# Mutating a minibinder against a SnoaL-like domain-containing protein

The target is a SnoaL-like domain-containing protein from Actinomycetota.

Target sequence: MTTNHDLDPATTATVAPSTEEPPAQTLDEFARSGALFAAETAELFASVRDHDLPTLSARCDDDLGIIDIDPNGGAEVIRDRAGWESWFVQLFAQLDAMDATTDTLITRYDAVDWGETGMGVVDFIQLLTVGGLTGRFHCIVTIVWKRRDDRWIEARWHASLLRTELPEGFGQAP

Starting binder: MSEREREALRELLYELFVEGLFGRHEIDPGDFARRLEALIREEEREPDPDDELIARLRALAERMRAWERELAEEARRAR

Computed backbone of the complex, before any changes:
């Protein structure tokens, strides 16, 4: 048999977590990576984690467009700043009511600077913890950046859900 | 945990985490609390109950009940 099965199911239970998943960075590690738009991207995700609406609002263009994930097959489309801000106000209120937290791990990143605009493509895992239970949402997003007053601001966001891992420890089959 | 319990829990977790929280669909916290409490009672009747599972489900049900109370308070203030 070829060596393709070195990672097969017969390999025993206590395997280091990194052998079967892409490398993951915390937002702090990613921000310090020096990659193009990494600091700005990490700030967006950290602001969501920290419920920092002033930073999120300051980072958005007045003429923004958002396509975000609807896990039931559609898309959440937000066409202006007011809608974007309302969306986060509602999200943060719900998370606070449940004493829920979020965090983000970066698993892949590509970016290009075209001068007055730029683009980042981010593979990430969104973590959602409620009552000691953590769901993991594997996502990808394209962020379009615009240069404004020597800063980069978010102009477009288009995200997709790649797969979902429900909280473990409930006897779920592989 | 029985197969019926496992399937019910999977459905509940999908509705809460994927559709509700991640997908932003409306959540009825009282309904989720009752479903969690029913699962707890079913597991407590098992020959060898999983105490850690029960504690986690109870914590989540208590969060749902707290949220239900907050919604009721908001409704009173809005009148």
């Amino acid at each position: 048999m070829t060596t393709n099965h070195d990672l097969d199911p017969a390999t025993t239970a206590t395997v280091a977590p990194s052998t079967e998943e892409p490398p993951a960075q915390t937002l702090d590690e990613f921000a310090r990576s020096g990659a193009l738009f990494a600091a700005e991207t990490a700030e967006l995700f950290a602001s969501v984690r920290d419920h920092d609406l002033p930073t999120l609002s300051a980072r958005c263009d007045d003429d923004l467009g958002i396509i975000d994930i609807d896990p039931n097959g559609g898309a959440e489309v937000i066409r202006d700043r007011a809608g974007w801000e309302s969306w986060f106000v509602q999200l943060f209120a719900q998370l606070d009511a449940m004493d829920a937290t979020t965090d983000t791990l970066i698993t892949r990143y590509d970016a290009v600077d075209w001068g007055e605009t730029g683009m980042g493509v981010v593979d990430f895992i969104q973590l959602l913890t409620v009552g000691g239970l953590t769901g993991r949402f594997h996502c990808i997003v394209t962020i379009v950046w615009k240069r404004r007053d020597d800063r980069w601001i978010e102009a477009r966001w288009h995200a997709s859900l790649l797969r979902t891992e429900l909280p473990e420890g409930f006897g779920q089959a592989p | 945990m029985s197969e019926r319990e496992r399937e019910a829990l999977r459905e509940l977790l999908y509705e809460l985490f994927v559709e509700g929280l991640f997908g932003r669909h409306e959540i009825d916290p009282g309904d989720f609390a009752r479903r969690l409490e029913a699962l707890i009672r079913e597991e407590e009747r098992e020959p060898d109950p999983d105490d850690e599972l029960i504690a986690r489900l109870r914590a989540l049900a208590e969060r749902m009940r707290a949220w239900e109370r907050e919604l009721a308070e908001e409704a009173r203030r809005a009148r």

Every structure here is computed, and every statement about binding rests on a prediction of the interface, not on a measurement.

## 1. F17→I and L21→A

Combining F17→I and L21→A in the binder's first helix ranks worse than the starting design, which remains the reference. Binder F17 lies against target L128, V130, L133, G135 and P167; isoleucine keeps L128 and V130 and picks up F137, but loses the rest. Binder L21 rests on target Q94, M98 and L128, which alanine only grazes. Smaller side chains probably cover this largely nonpolar surface less well, though either mutation could be responsible.

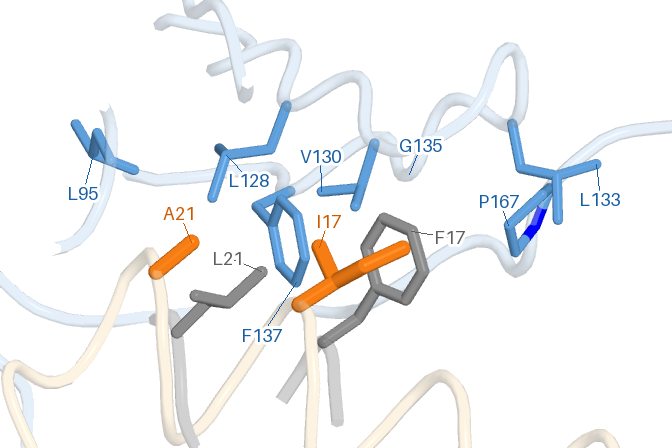
F17→I and L21→A near target L95, L128, V130, L133 and F137, with old side chains in gray, new ones in orange and target residues in blue. Each close-up shows one of several predicted models, with close polar atoms joined by dashes; the description keeps to bonds found in a majority of the models.

## 2. L13→G

L13→G, also in the first helix, is computed to be strongly favorable and becomes the reference. The leucine sits against target F170, whereas glycine only brushes F170 and L166. Elsewhere, binder Y14 gains contact with target P174, and the binder's G20 backbone hydrogen-bonds to target Q94. Binder H25 lets go of target N72, and binder L53 of target F170. Glycine usually costs helix stability, so the gain is surprising; removing bulk may let the helix settle differently against the target.

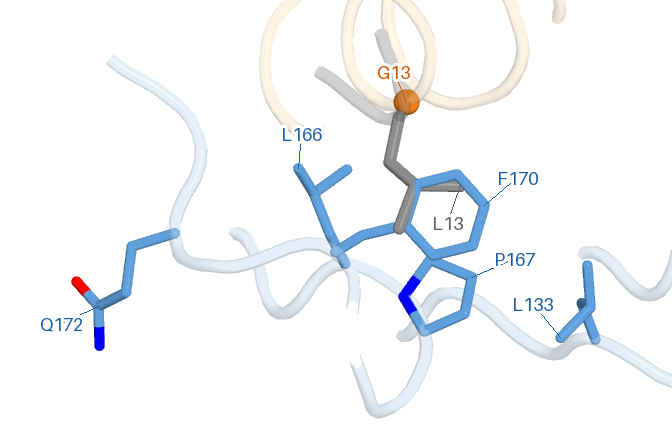
L13→G beside target L133, L166, P167, F170 and Q172.

## 3. F17→Y and G23→D

The variant with F17→Y and G23→D ranks far worse. In the reference, binder F17 nestles among target L128, V130, L133 and P167, and the backbone of binder G23, in the following loop, hydrogen-bonds to target W87. The variant cannot be placed reliably, so its contacts are unknown. A hydroxyl among nonpolar residues could be costly, as could trading a flexible glycine for a charged residue.

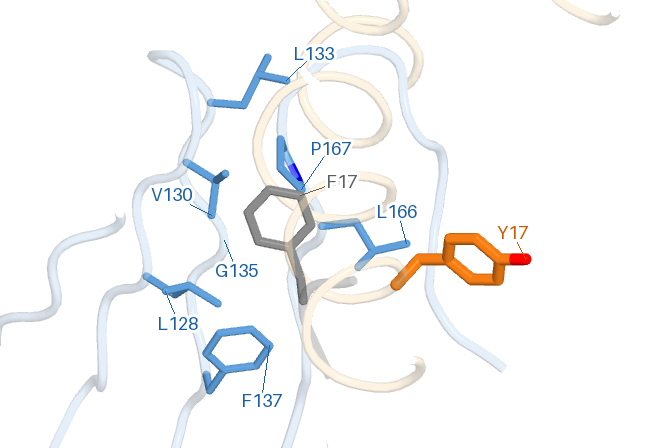
F17→Y laid onto the reference pose, with target L128, V130, L133 and P167.

## 4. L9→K and R63→K

Together, L9→K and R63→K are predicted to be strongly deleterious. Binder L9, in the first helix, leans on target F170, while lysine hardly reaches F170 or G169. In the third helix, binder R63 hydrogen-bonds to the backbone of target A97 and touches M98; lysine contacts target D99 instead. Either the weakened nonpolar contact or the lost hydrogen bond may explain the drop.

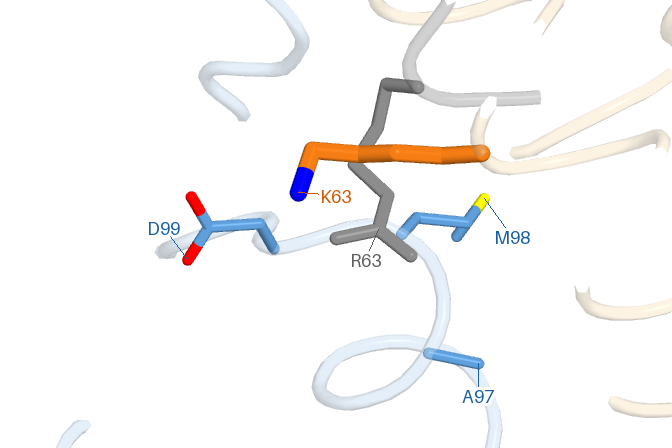
R63→K beside target A97, M98 and D99.

## 5. V18→W and H25→M

Introducing V18→W and H25→M is computed to be highly unfavorable. Binder V18, in the first helix, meets target P71 and F137, and tryptophan extends this to I69 and L161. In the binder's loop, H25 lies against target W87, Q90 and L91, whereas methionine merely skims P71 and Q94. The loop's loss may outweigh the added contacts, or the large indole may itself fit awkwardly.

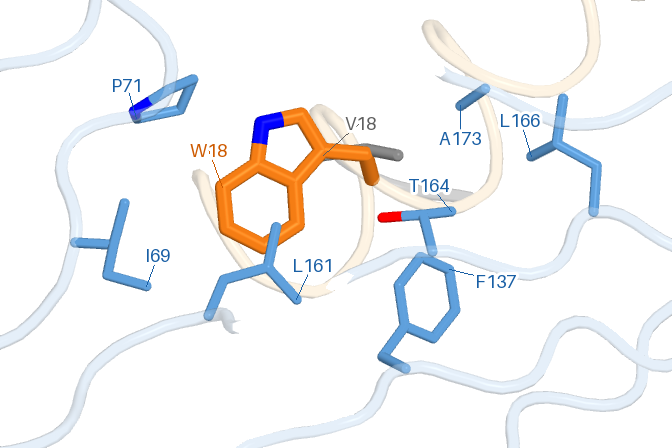
V18→W among target I69, P71, F137 and L161.

## 6. R63→H

On its own, R63→H ranks far worse than the reference. The arginine reaches from the third helix to the backbone of target A97 and to M98, and with histidine the model finds no dependable arrangement. In this sequence, the shorter side chain may leave that edge of the interface without enough support.

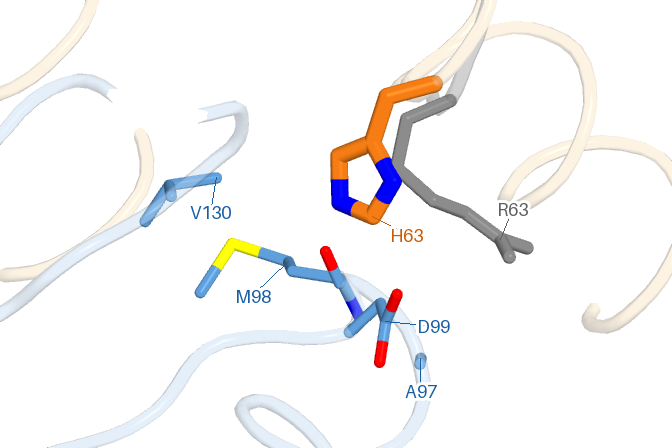
R63→H superimposed on the reference pose, near target A97, M98, D99 and V130.

## 7. G20→Q and I27→S

The prediction for G20→Q with I27→S is strongly deleterious. Both binder residues engage target Q94 in the reference, G20 through a backbone hydrogen bond from the first helix and I27 by packing from the loop. The new complex is too uncertain to read. Glutamine might crowd a close approach that glycine allows, and serine offers much less nonpolar surface than isoleucine.

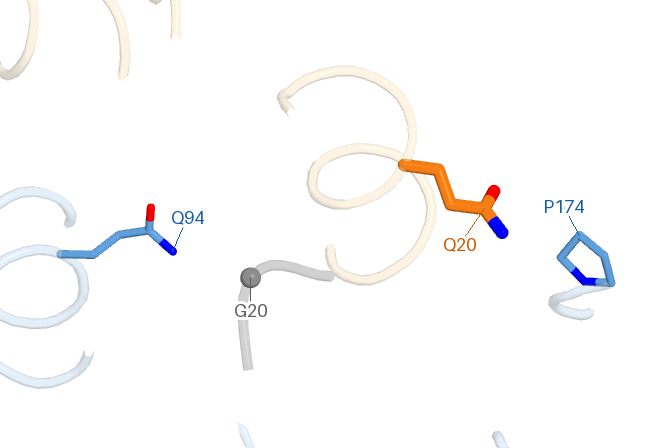
G20→Q overlaid on the reference pose, with target Q94 and P174.

## 8. R10→D and F22→A

With R10→D and F22→A, the binder ranks far worse. Its R10, in the first helix, touches target Q172, and its loop residue F22 sits in a hydrophobic patch formed by target I69, P71, F137 and L161. No trustworthy pose emerges for the variant. Stripping the ring from that patch is a plausible cause, but the charge reversal at position 10 cannot be excluded.

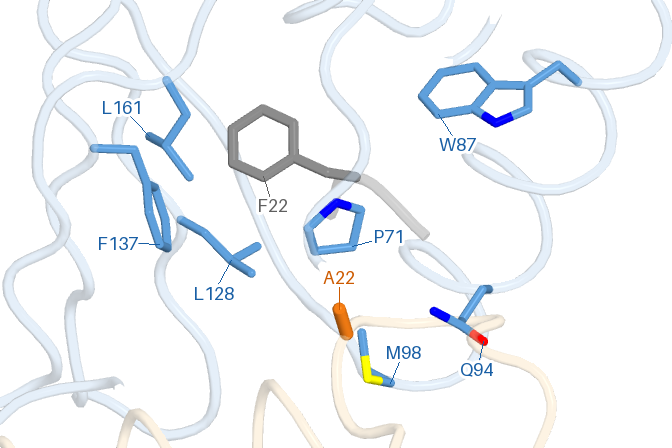
F22→A laid onto the reference pose, near target P71, L128, F137 and L161.

## 9. R63→H and E70→R

Pairing R63→H with E70→R in the third helix is predicted to be beneficial, and both pass into the reference. Where binder R63 bonded to the backbone of target A97, H63 bonds to that of M98 and contacts target D99, V130 and G131. Binder E70 scarcely reached target A97, but R70 hydrogen-bonds to its backbone. Binder L16 and L21 also gain contact with target V130 as binder L60 loses it.

Since H63 alone ranks far worse, E70→R makes the difference in this background, probably by taking over the bond to target A97. Its effect without H63 is untested.

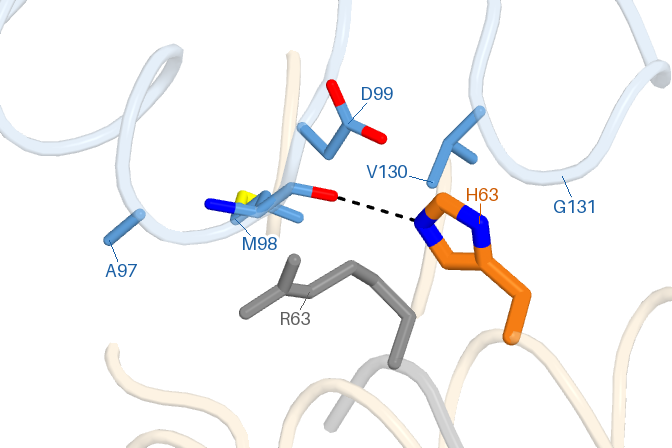
R63→H with target A97, M98, D99, V130 and G131.

## 10. R35→I and W67→F

R35→I plus W67→F is computed to be very unfavorable. Binder R35, in the second helix, has no consistent target contact, while W67, in the third, covers target A97 and M98 and hydrogen-bonds to the A97 backbone. The variant's placement is unresolved. Phenylalanine lacks the indole NH needed for that bond, which may matter, although R35→I could also disturb the binder's own fold.

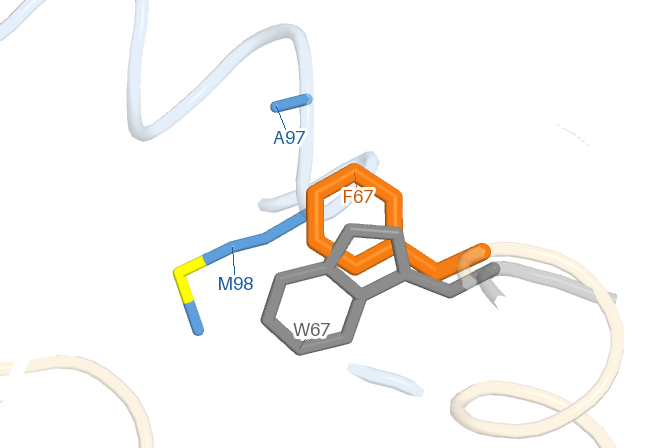
W67→F superimposed on the reference pose, beside target A97 and M98.

## 11. L53→Q

L53→Q is predicted to be roughly neutral and is not carried forward. This third-helix leucine only grazes target G169, whereas glutamine lies against it and hydrogen-bonds to its backbone. A bond to a target loop may simply replace one to water, with little net gain.

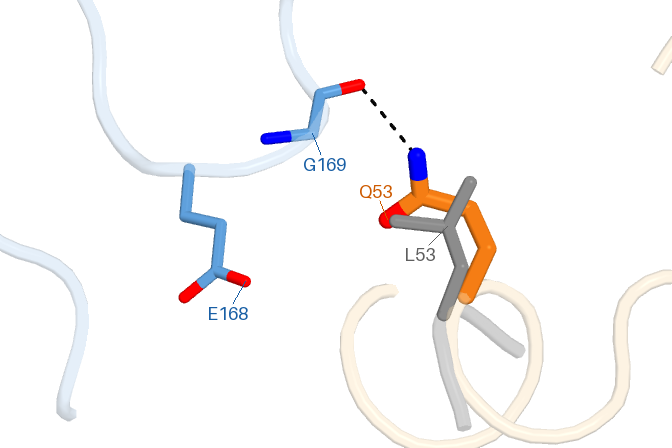
L53→Q next to target E168 and G169.

## 12. L39→V and D51→P

The variant carrying L39→V and D51→P ranks better and becomes the reference. Neither position, in the binder's second and third helices respectively, holds a stable target contact before or after. Elsewhere, binder Y14 gains a hydrogen bond to the backbone of target P71, and binder F17 gains target L128 as binder F22 loses it. Binder L21 shifts from target M98 and V130 to F137. The effect is presumably indirect, and the contacts do not reveal which mutation produces it.

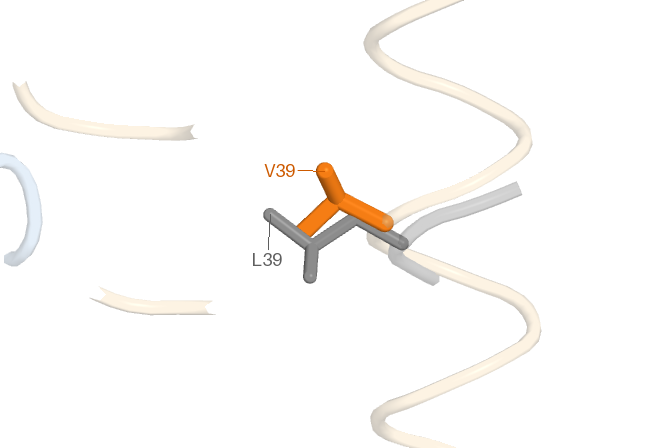
L39→V, with no target residue close enough to be drawn.

## 13. R24→P and R56→K

Making R24→P and R56→K is predicted to be severely deleterious. Binder R24, in the loop, has no lasting target contact in the reference, while R56, in the third helix, lies along target L133. The variant gives no reliable complex to inspect. Proline could distort the loop that presents binder F22, or lysine could cover target L133 less well.

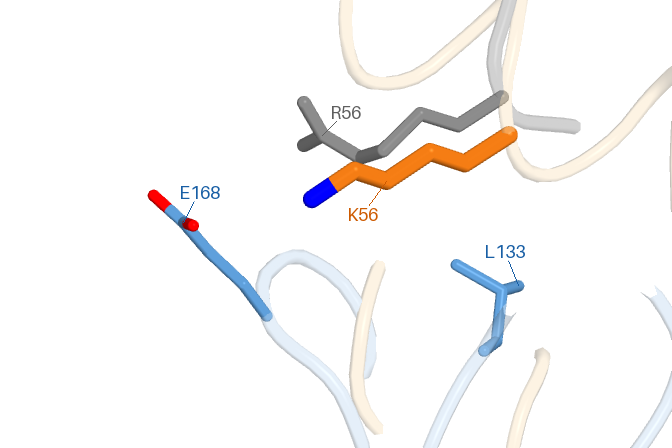
R56→K overlaid on the reference pose, with target L133 and E168.

## 14. L9→M and L60→M

L9→M together with L60→M ranks far worse. These leucines converge on target F170 from the binder's first and third helices, and L60 also meets target V130 and L133. Where the methionines would sit is uncertain. Both mutations preserve hydrophobicity, so leucine's branched, less flexible shape may matter at one or both sites.

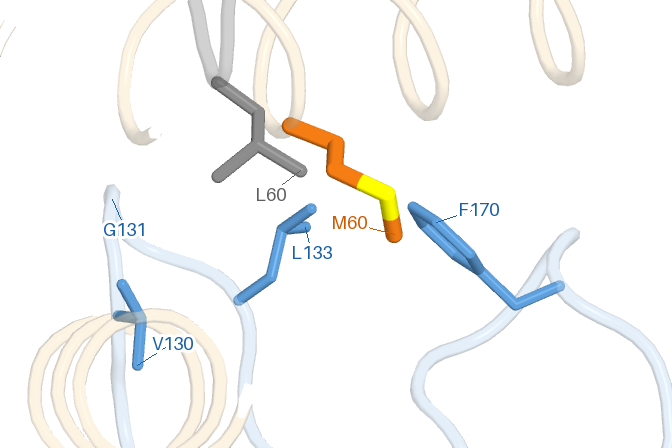
L60→M laid onto the reference pose, among target V130, G131, L133 and F170.

## 15. F22→Y

The single mutation F22→Y is computed to be strongly unfavorable. Binder F22 fits against target I69, P71, F137 and L161, and adding just a hydroxyl leaves the model unable to settle on a pose. The patch probably has little room for the extra atom, or little tolerance for its polarity.

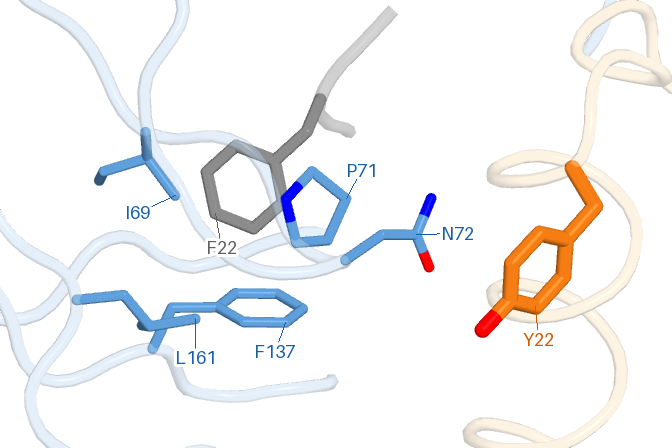
F22→Y superimposed on the reference pose, with target I69, P71, N72, F137 and L161.

## 16. F22→H and L60→F

Combined, F22→H and L60→F rank far worse. Histidine brings a smaller, polar ring to the patch around target I69 and F137, while phenylalanine adds bulk where binder L60 meets target V130, L133 and F170. There is no dependable new pose. A penalty for polarity at position 22 would agree with the tyrosine result, but crowding at position 60 may contribute.

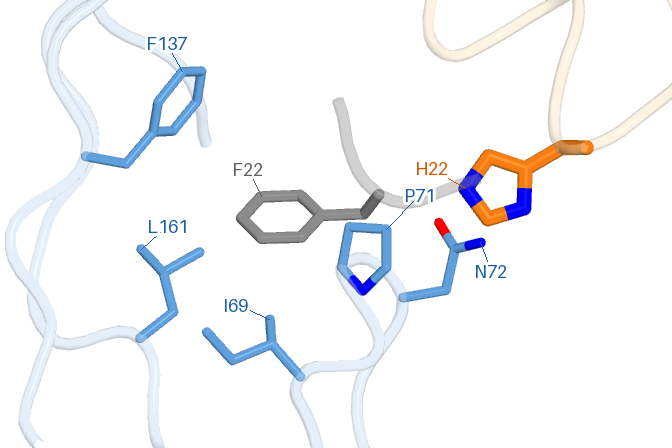
F22→H overlaid on the reference pose, near target I69, P71, F137 and L161.

## 17. R10→K and L21→Q

R10→K with L21→Q is predicted to be strongly deleterious, so the reference stands. In the first helix, binder R10 touches target Q172, and binder L21 rests on target L128 and F137. The variant's contacts cannot be assigned with confidence. A polar amide against those hydrophobic residues seems the likelier problem, though the mutations are not separated.

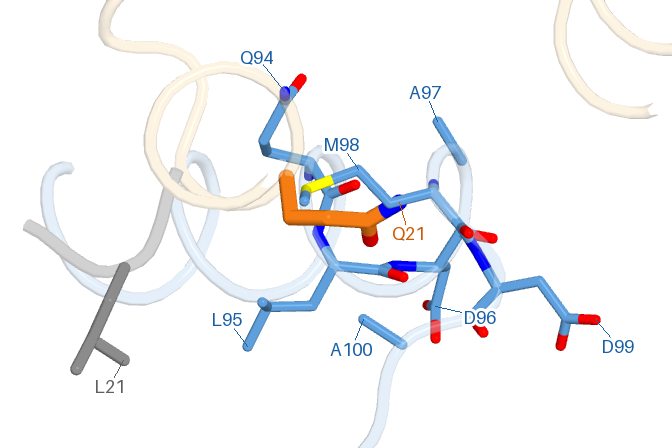
L21→Q laid onto the reference pose, with target Q94, L95, A97 and M98.

## What this target wants from a binder

The best design is variant 12, which carries L13→G, L39→V, D51→P, R63→H and E70→R. It ranks far better than the start, and its interface is predicted with confidence.

Final binder: MSEREREALRELGYELFVEGLFGRHEIDPGDFARRLEAVIREEEREPDPDPELIARLRALAEHMRAWERRLAEEARRAR

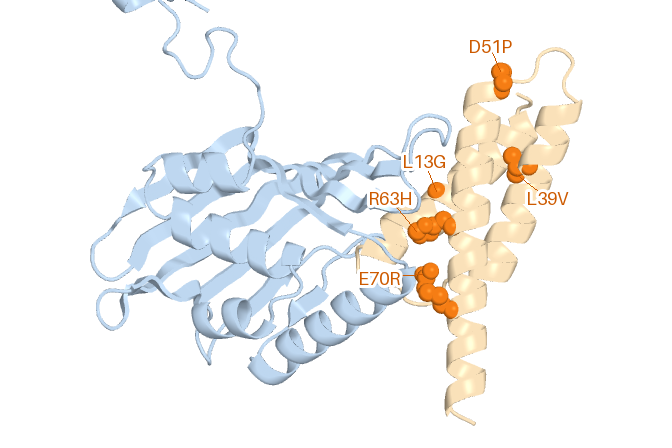
The whole final complex, with the target in pale blue, the binder in pale orange and side chains that differ from the start as orange spheres.

The predictions favor a closely fitted hydrophobic face against the target's strands and neighboring loops. Binder F22 has the clearest case, as an unsubstituted aromatic ring against target I69, P71, F137 and L161. Beside it, binder L16, F17, V18 and L21 together cover target P71, L128, V130, L133 and F137. Binder leucines 9, 57 and 60 gather around target F170, while glycine is much preferred to leucine at binder position 13.

At the edge formed by target A97 and M98, the predictions favor side chains that hydrogen-bond to the backbone: binder W67, and H63 accompanied by R70. Away from the interface, binder V39 and P51 are favored as a pair.

The predictions argue most directly against tyrosine at binder position 22 and against H63 without R70. Less certainly, because the mutations come in pairs, they discourage shrinking the central hydrophobic residues or making them polar, replacing leucines 9 and 60, and altering glycines 20 and 23 or the loop that follows.